# A minibinder on the strands and loops of a DUF3168 protein

The surface this binder covers is a patch of β-strands and neighbouring loops, where exposed hydrophobic side chains lie among arginines and a few acidic residues. It belongs to a DUF3168 domain-containing protein from a Planctomycetota bacterium.

Target sequence: MSFHDDLVLQLRADLAQALSVPAIAVYAGREPQKVTRQGLEVWILPLQTEQRGRGGGDQVKVHPYELHVRLKARREGDKTGAAQLDTVRQALETLRQRYDGTRPFASALPSLIAVRVEEASLDDDAGDDDLLDGALLLRALER

Starting minibinder, 73 residues: SSIKDSLEKGYAIVYLNGKEIKLDDTNYEYVEEVDGKAIVMLPTGSKNPDGTDKATVYIIDTSTDKVLLKQEL

The predicted pose of the binder on its target:
């Protein structure tokens, strides 16, 4: 059993609730080759786990994840996609407020110290003209 | 003016519910400041049933010094 597997299980359920999207809209692992669903999705991209020294020693593990909030959009009415950009920006802010400097999932993950979030980017041309991709970097600190 | 920067100078002061705690490099397990919040993990001196040391995690609003979270692990 790994901290990563348990955290991803908790994140998938919690992200679906936070953004009011169905469970199939939140997934982890490799980037899908094509986004086909309409509406918001969250792709969880695990990054390399790191060890970081504590103030009095070494032994904190840092588990970084990119959280990609994605919207498959069609241009209708607003040719700049401003409404879709605002939707993704609002979702990113919702997730930042939910996770930054918090300790979620304490019962399921008793070794979790805390979670922090950095807002990373918003890409309105993520290799598909109809795909918006906003990303946050989430770091989970394991004791 | 972060907590970590002060510890590199030999001390920091953290306010926990109006109580002043002086930190040095021997009395905390983890300290990090993130935009507007501090994460502080202090040992309690006792042990969990599995033999690991108990600690308390505090998350503190650095603008108000209010404790947003206090939990043991």
């Amino acid at each position: 059993m790994s901290f990563h597997d348990d955290l991803v299980l908790q994140l998938r359920a919690d992200l679906a609730q936070a953004l009011s999207v169905p469970a199939i809209a939140v997934y982890a692992g490799r980037e899908p080759q094509k986004v086909t669903r309409q509406g918001l999705e969250v792709w969880i991209l695990p990054l390399q786990t790191e060890q970081r020294g504590r103030g009095g020693g070494d032994q904190v593990k840092v588990h970084p994840y990119e959280l990609h909030v994605r919207l498959k959009a069609r241009r209708e009415g607003d040719k700049t996609g401003a409404a879709q950009l605002d939707t993704v920006r609002q979702a990113l802010e919702t997730l930042r407020q939910r996770y930054d400097g918090t300790r979620p999932f304490a019962s399921a993950l008793p070794s979790l110290i805390a979670v922090r979030v950095e807002e990373a980017s918003l890409d309105d041309d993520a290799g598909d003209d109809d795909l918006l991709d906003g990303a946050l970097l989430l770091r989970a600190l394991e004791r | 003016s972060s907590i970590k920067d002060s510890l590199e100078k030999g001390y920091a002061i953290v306010y926990l519910n109006g109580k002043e705690i002086k930190l040095d490099d021997t009395n905390y397990e983890y300290v990090e400041e993130v935009d507007g919040k501090a994460i502080v993990m202090l040992p309690t001196g006792s042990k969990n049933p599995d033999g690991t040391d108990k600690a308390t995690v505090y998350i503190i609003d650095t603008s108000t010094d209010k404790v947003l979270l206090k939990q043991e692990l």

Every structure and binding outcome here comes from computation rather than experiment. Each step mutates the best design so far, called the reference, and is ranked against it. Residues are the binder's unless marked as the target's.

## The last strand and the loop at position 35

Step 1, L69K, likely disfavors complex formation strongly. Leu69, on strand 6, rests against target Arg103, whereas the lysine variant finds no reliable bound position. Leucine can cover the hydrocarbon stem of an arginine, while lysine probably brings charge repulsion.

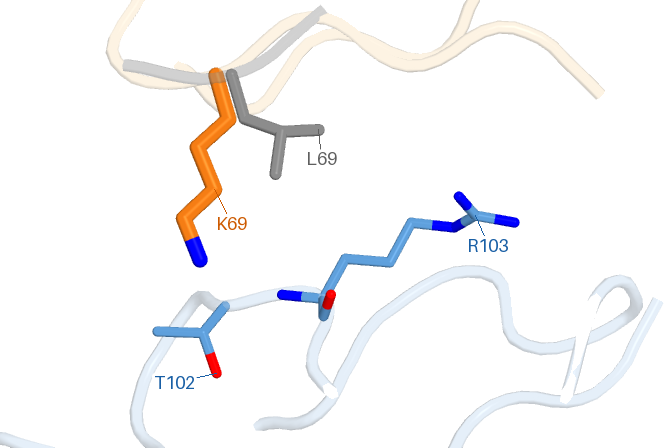
L69K, laid onto the earlier design's pose near target Thr102 and Arg103, with the old side chain gray, the new one orange and target residues blue. Here and below, any dashes link polar atoms that lie close in one sampled model; the text goes by what most predictions agree on, which may be fewer bonds.

In step 2, D35N is predicted to be far better than the reference, and it is carried forward. Asp35, in a loop, has no lasting partner, but Asn35 hydrogen-bonds to target Asp100. The amide plausibly helps by offering a hydrogen-bond donor and removing a negative charge near an acidic residue.

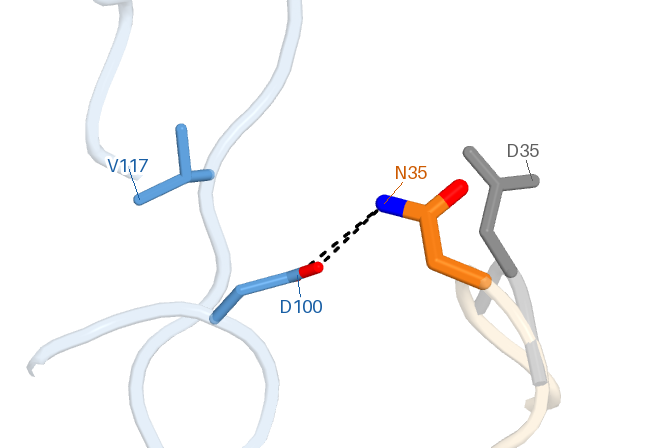
D35N beside target Asp100 and Val117.

For step 3, my guess is that E29Y+N35S weakens binding, so the reference stays. On strand 3, Glu29 forms a salt bridge with target Arg143; Tyr29 lies against target Gly56 instead. Ser35 keeps the hydrogen bond to target Asp100. The lost charge pair is a reasonable suspect, though the two mutations cannot be separated here.

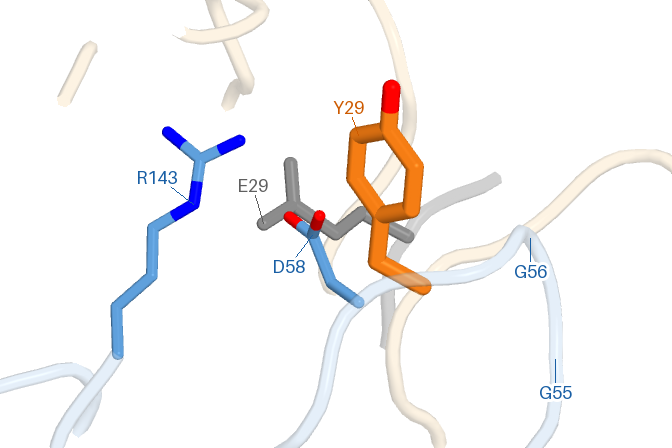
E29Y among target Gly55, Gly56, Asp58 and Arg143.

## Around target Arg103 and Arg143

Step 4, A55V, likely disfavors complex formation. On strand 5, Ala55 only grazes target Arg143, and the larger valine packs against it. Meanwhile, Val57 and Gln71 lose their contacts with target Arg103, which may outweigh the local gain.

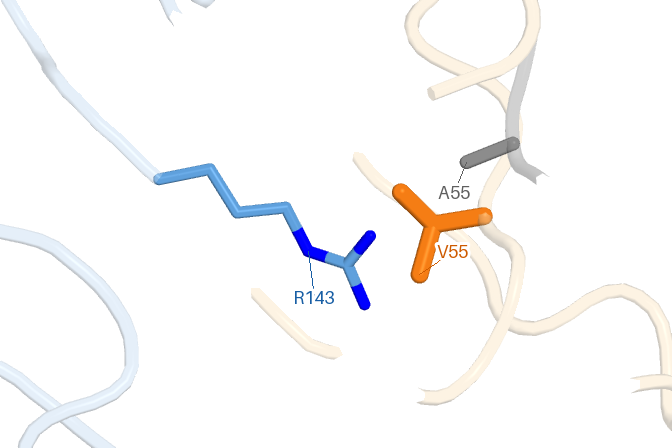
A55V next to target Arg143.

Compared with the reference, L69Q in step 5 is computed to be far worse. As with lysine, the leucine's packing on target Arg103 gives way to a complex that cannot be modelled with confidence. Glutamine is neutral, so repulsion cannot explain both results; losing a hydrophobic side chain can.

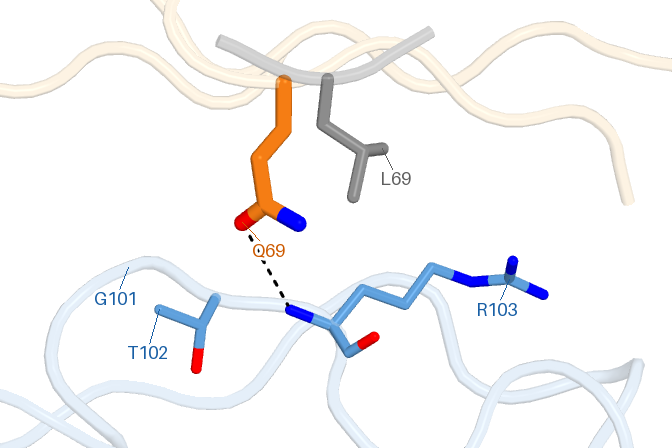
L69Q near target Gly101, Thr102 and Arg103.

In step 6, I expect V31H+D53Y to weaken binding greatly. Position 31, on strand 3, has no stable target contact with either side chain, and loop position 53 keeps its backbone hydrogen bond to target Arg143. These contacts do not explain the drop. Changes elsewhere may contribute: Glu32 approaches the like-charged target Glu118, and Asn35 releases target Asp100.

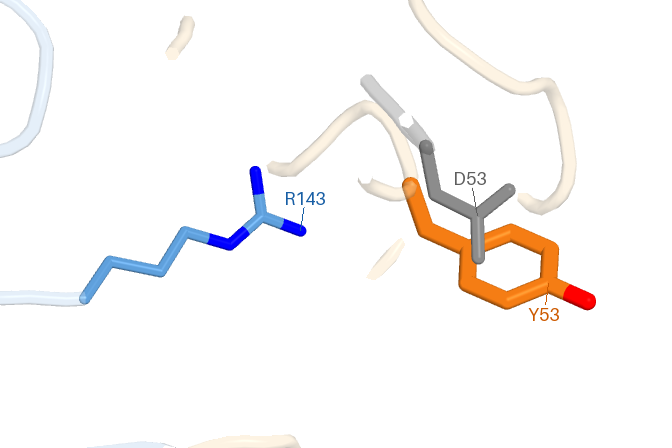
D53Y beside target Arg143.

Step 7, E29W, likely disfavors complex formation by a wide margin. Tryptophan packs against target Arg143 where glutamate makes a salt bridge. Met41 also loses that arginine, while Val57 and Gln71 lose target Arg103. A bulky ring seems a poor substitute for the carboxylate.

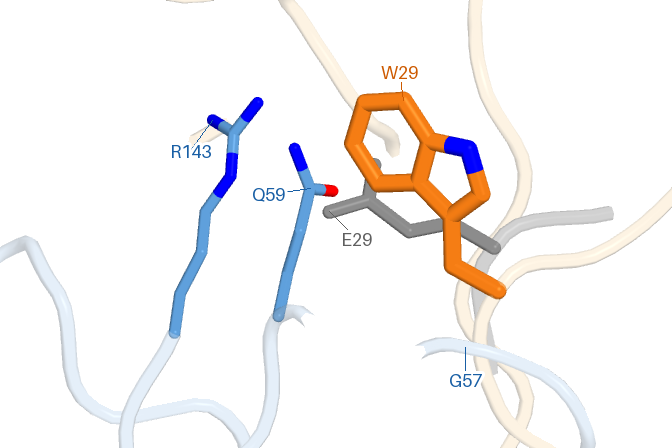
E29W with target Gly57, Gln59 and Arg143.

Step 8 sets Y28S+N48Y against the reference, and the prediction is worse. Both positions are in loops. Neither Tyr28 nor Ser28 holds the target steadily, and Tyr48 gives up the faint contact of Asn48 with target Arg143. The Val31 backbone gains a hydrogen bond to target Arg54 as Val57 leaves target Arg103, so no clear cause emerges.

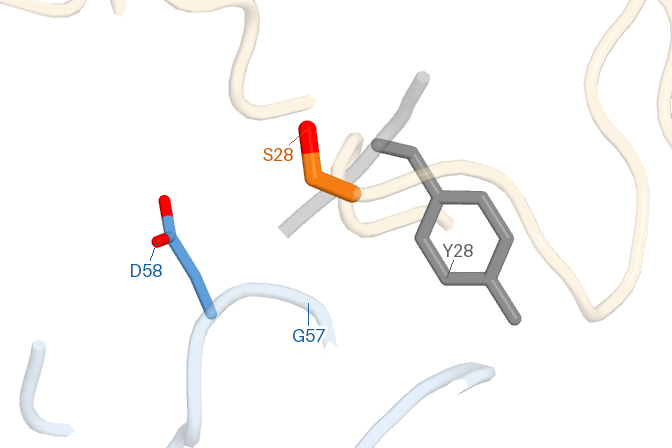
Y28S near target Gly57 and Asp58, with the old binder laid onto the new pose.

My guess for step 9 is that M41I weakens binding sharply. From strand 4, Met41 reaches both Ile113 and Arg143 of the target, while Ile41 reaches only the former. A shorter, β-branched side chain probably cannot span the two. A new hydrogen bond from Asn35 to the backbone of target Val117 does not compensate.

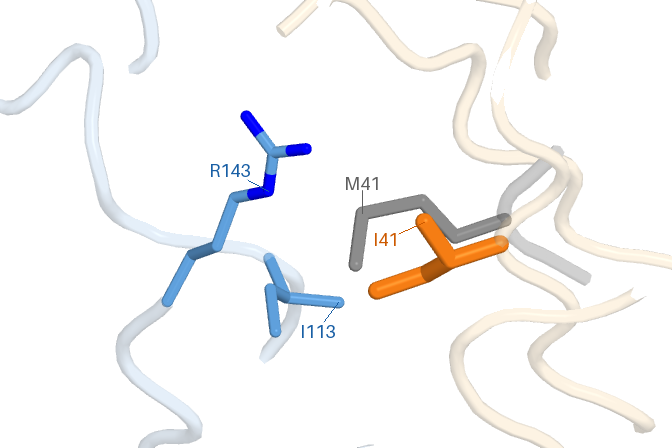
M41I with target Ile113 and Arg143.

Step 10, Q71S, likely disfavors complex formation. Ser71, on strand 6, retains the glutamine's hydrogen bond to target Arg103 and adds packing there, so the local contacts offer no explanation. The cost may lie in Met41 parting from target Arg143.

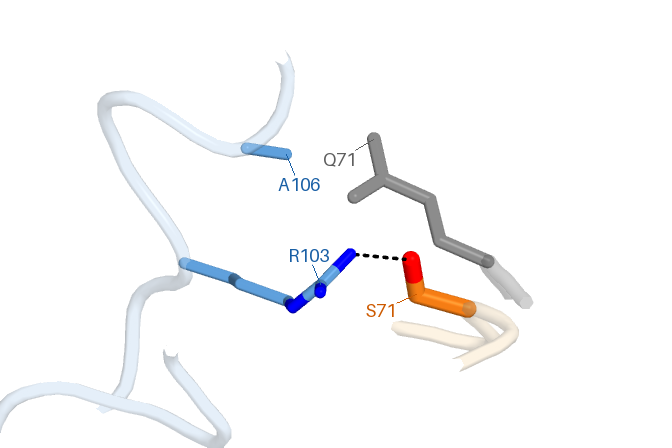
Q71S near target Arg103 and Ala106.

## Strands 2 and 3

In step 11, V34K is predicted to be better than the reference, and it joins D35N. Val34, on strand 3, packs against target Arg116. Lys34 preserves that packing, adds a backbone hydrogen bond to the same residue and forms a salt bridge with target Glu118. These gains appear to outweigh the nearby positive charge of target Arg139 and several lost contacts, including the bond from Asn35 to target Asp100.

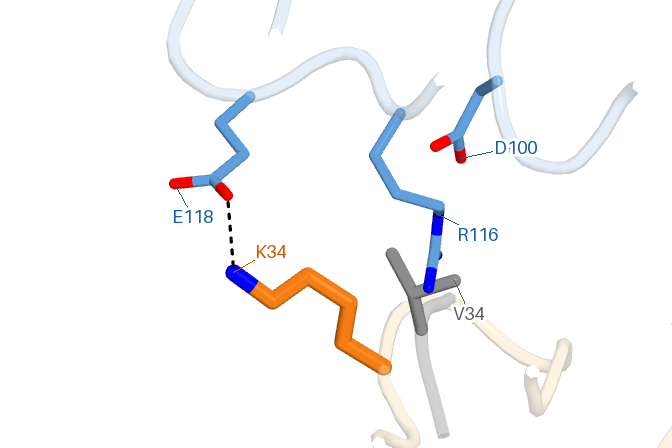
V34K with target Asp100, Arg116 and Glu118.

For step 12, I expect E20P to leave binding about unchanged, and it is not kept. Neither residue at this strand 2 position engages the target, which fits the result, although Lys37 stops packing against target Gly101.

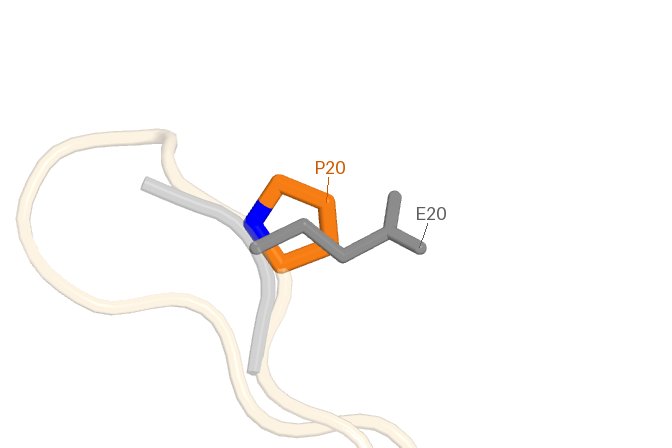
E20P, with no target residue close enough to be drawn.

Step 13, E29L, likely disfavors complex formation. Glu29 touches target Gly57 and pairs with target Arg143, whereas leucine merely brushes target Arg54 and Arg143. Like tyrosine and tryptophan, it lacks the negative charge that seems to suit these basic surroundings.

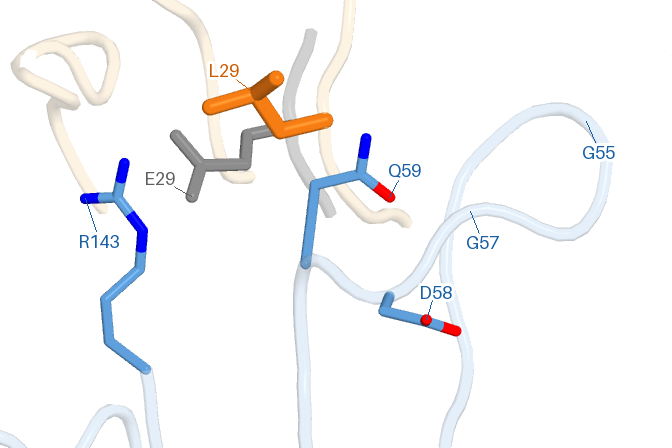
E29L among target Gly55, Gly57, Asp58, Gln59 and Arg143.

Against the reference, E32I in step 14 is computed to be far worse. Glu32, on strand 3, makes a salt bridge with target Arg116, and with isoleucine no dependable binding arrangement emerges. That charge pair may help anchor the strand.

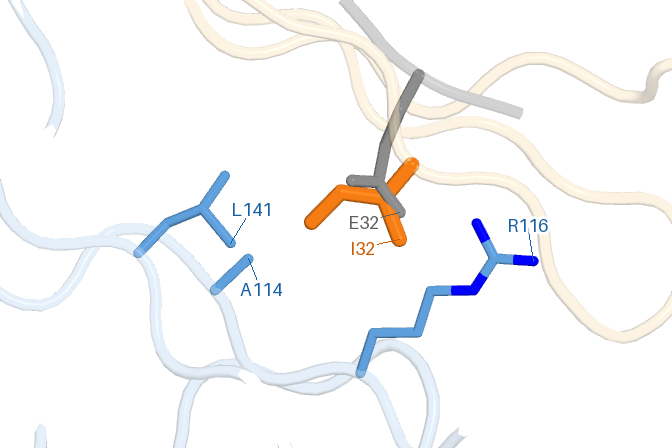
E32I near target Ala114, Arg116 and Leu141.

## Around target Arg54 and Ile113

In step 15, my guess is that D25L+A55V strengthens binding, and both mutations enter the reference. Loop residue Asp25 has no regular partner, while Leu25 lightly touches target Arg54. Val55 again turns a glancing contact with target Arg143 into packing. The backbones of Thr26 and Glu29 gain hydrogen bonds to target Arg54, perhaps offsetting the loss of the Glu29 salt bridge. A55V alone ranks worse in step 4, but that design also lacks Lys34, so neither mutation can take sole credit.

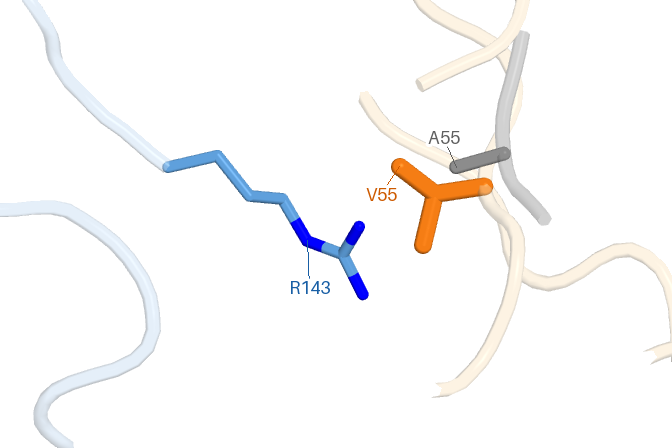
A55V, made together with D25L, beside target Arg143.

Step 16, V57L, likely disfavors complex formation strongly. Both side chains meet target Ile113 from strand 5, but the larger leucine may disturb the surrounding fit. Leu73 loses target Ile113, Tyr30 loses target Arg52, and Gln71 trades packing on target Arg103 for a hydrogen bond. Lys34 also nears the positive target Arg52. The Glu29 salt bridge returns without rescuing the design.

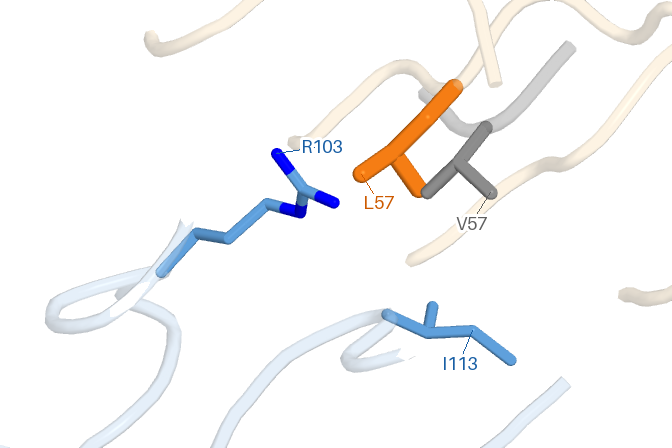
V57L with target Arg103 and Ile113.

In step 17, T26S+M41I is predicted to be worse than the reference. Ser26 keeps the loop's backbone hydrogen bond to target Arg54, while Ile41 again holds target Ile113 but misses target Arg143. Although Glu29 regains its salt bridge, Ile39 leaves target Ala114 and Leu73 loses its backbone bond to target Arg143. The pattern echoes step 9, but a contribution from T26S cannot be excluded.

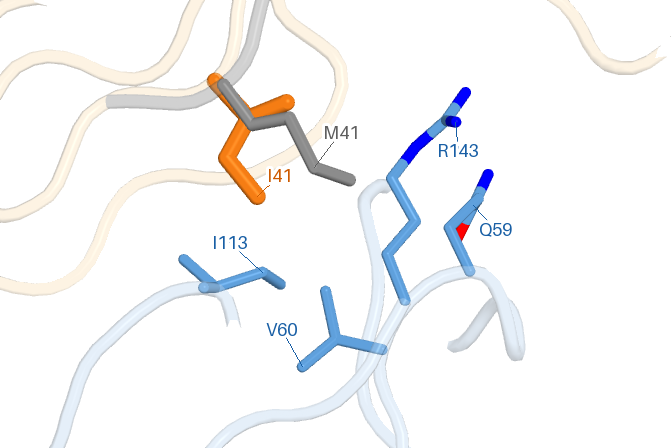
M41I, made together with T26S, near target Gln59, Val60, Ile113 and Arg143.

## The whole interface

The best design in the series is that of step 15, carrying D25L+V34K+D35N+A55V. It is predicted to bind far better than the start, with a confidently modelled interface.

Final sequence: SSIKDSLEKGYAIVYLNGKEIKLDLTNYEYVEEKNGKAIVMLPTGSKNPDGTDKVTVYIIDTSTDKVLLKQEL

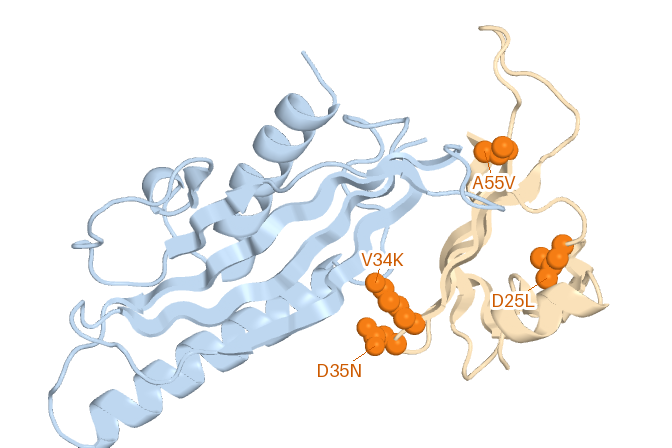
The final complex, with the target pale blue, the binder pale orange and the side chains that differ from the start as orange spheres.

The predictions favor a hydrophobic sheet with closely fitted side chains: leucine at 69 against target Arg103, compact valine at 57 on target Ile113, and flexible methionine at 41 spanning target Ile113 and Arg143. Tyr30, Ile39, Ile59 and Leu73 extend this packing, though none is varied here.

Around that face, they favor glutamate at 32 for target Arg116, lysine at 34 for target Glu118, neutral asparagine over aspartate at 35, and glutamine over serine at 71. Glutamate also remains preferred at 29, even though its final contact, alongside Thr26 and Tyr28, is a backbone hydrogen bond to target Arg54.

They argue against polar residues at 69, hydrophobic or aromatic replacements for the glutamates at 29 and 32, extra bulk at 57 and a shorter, branched side chain at 41.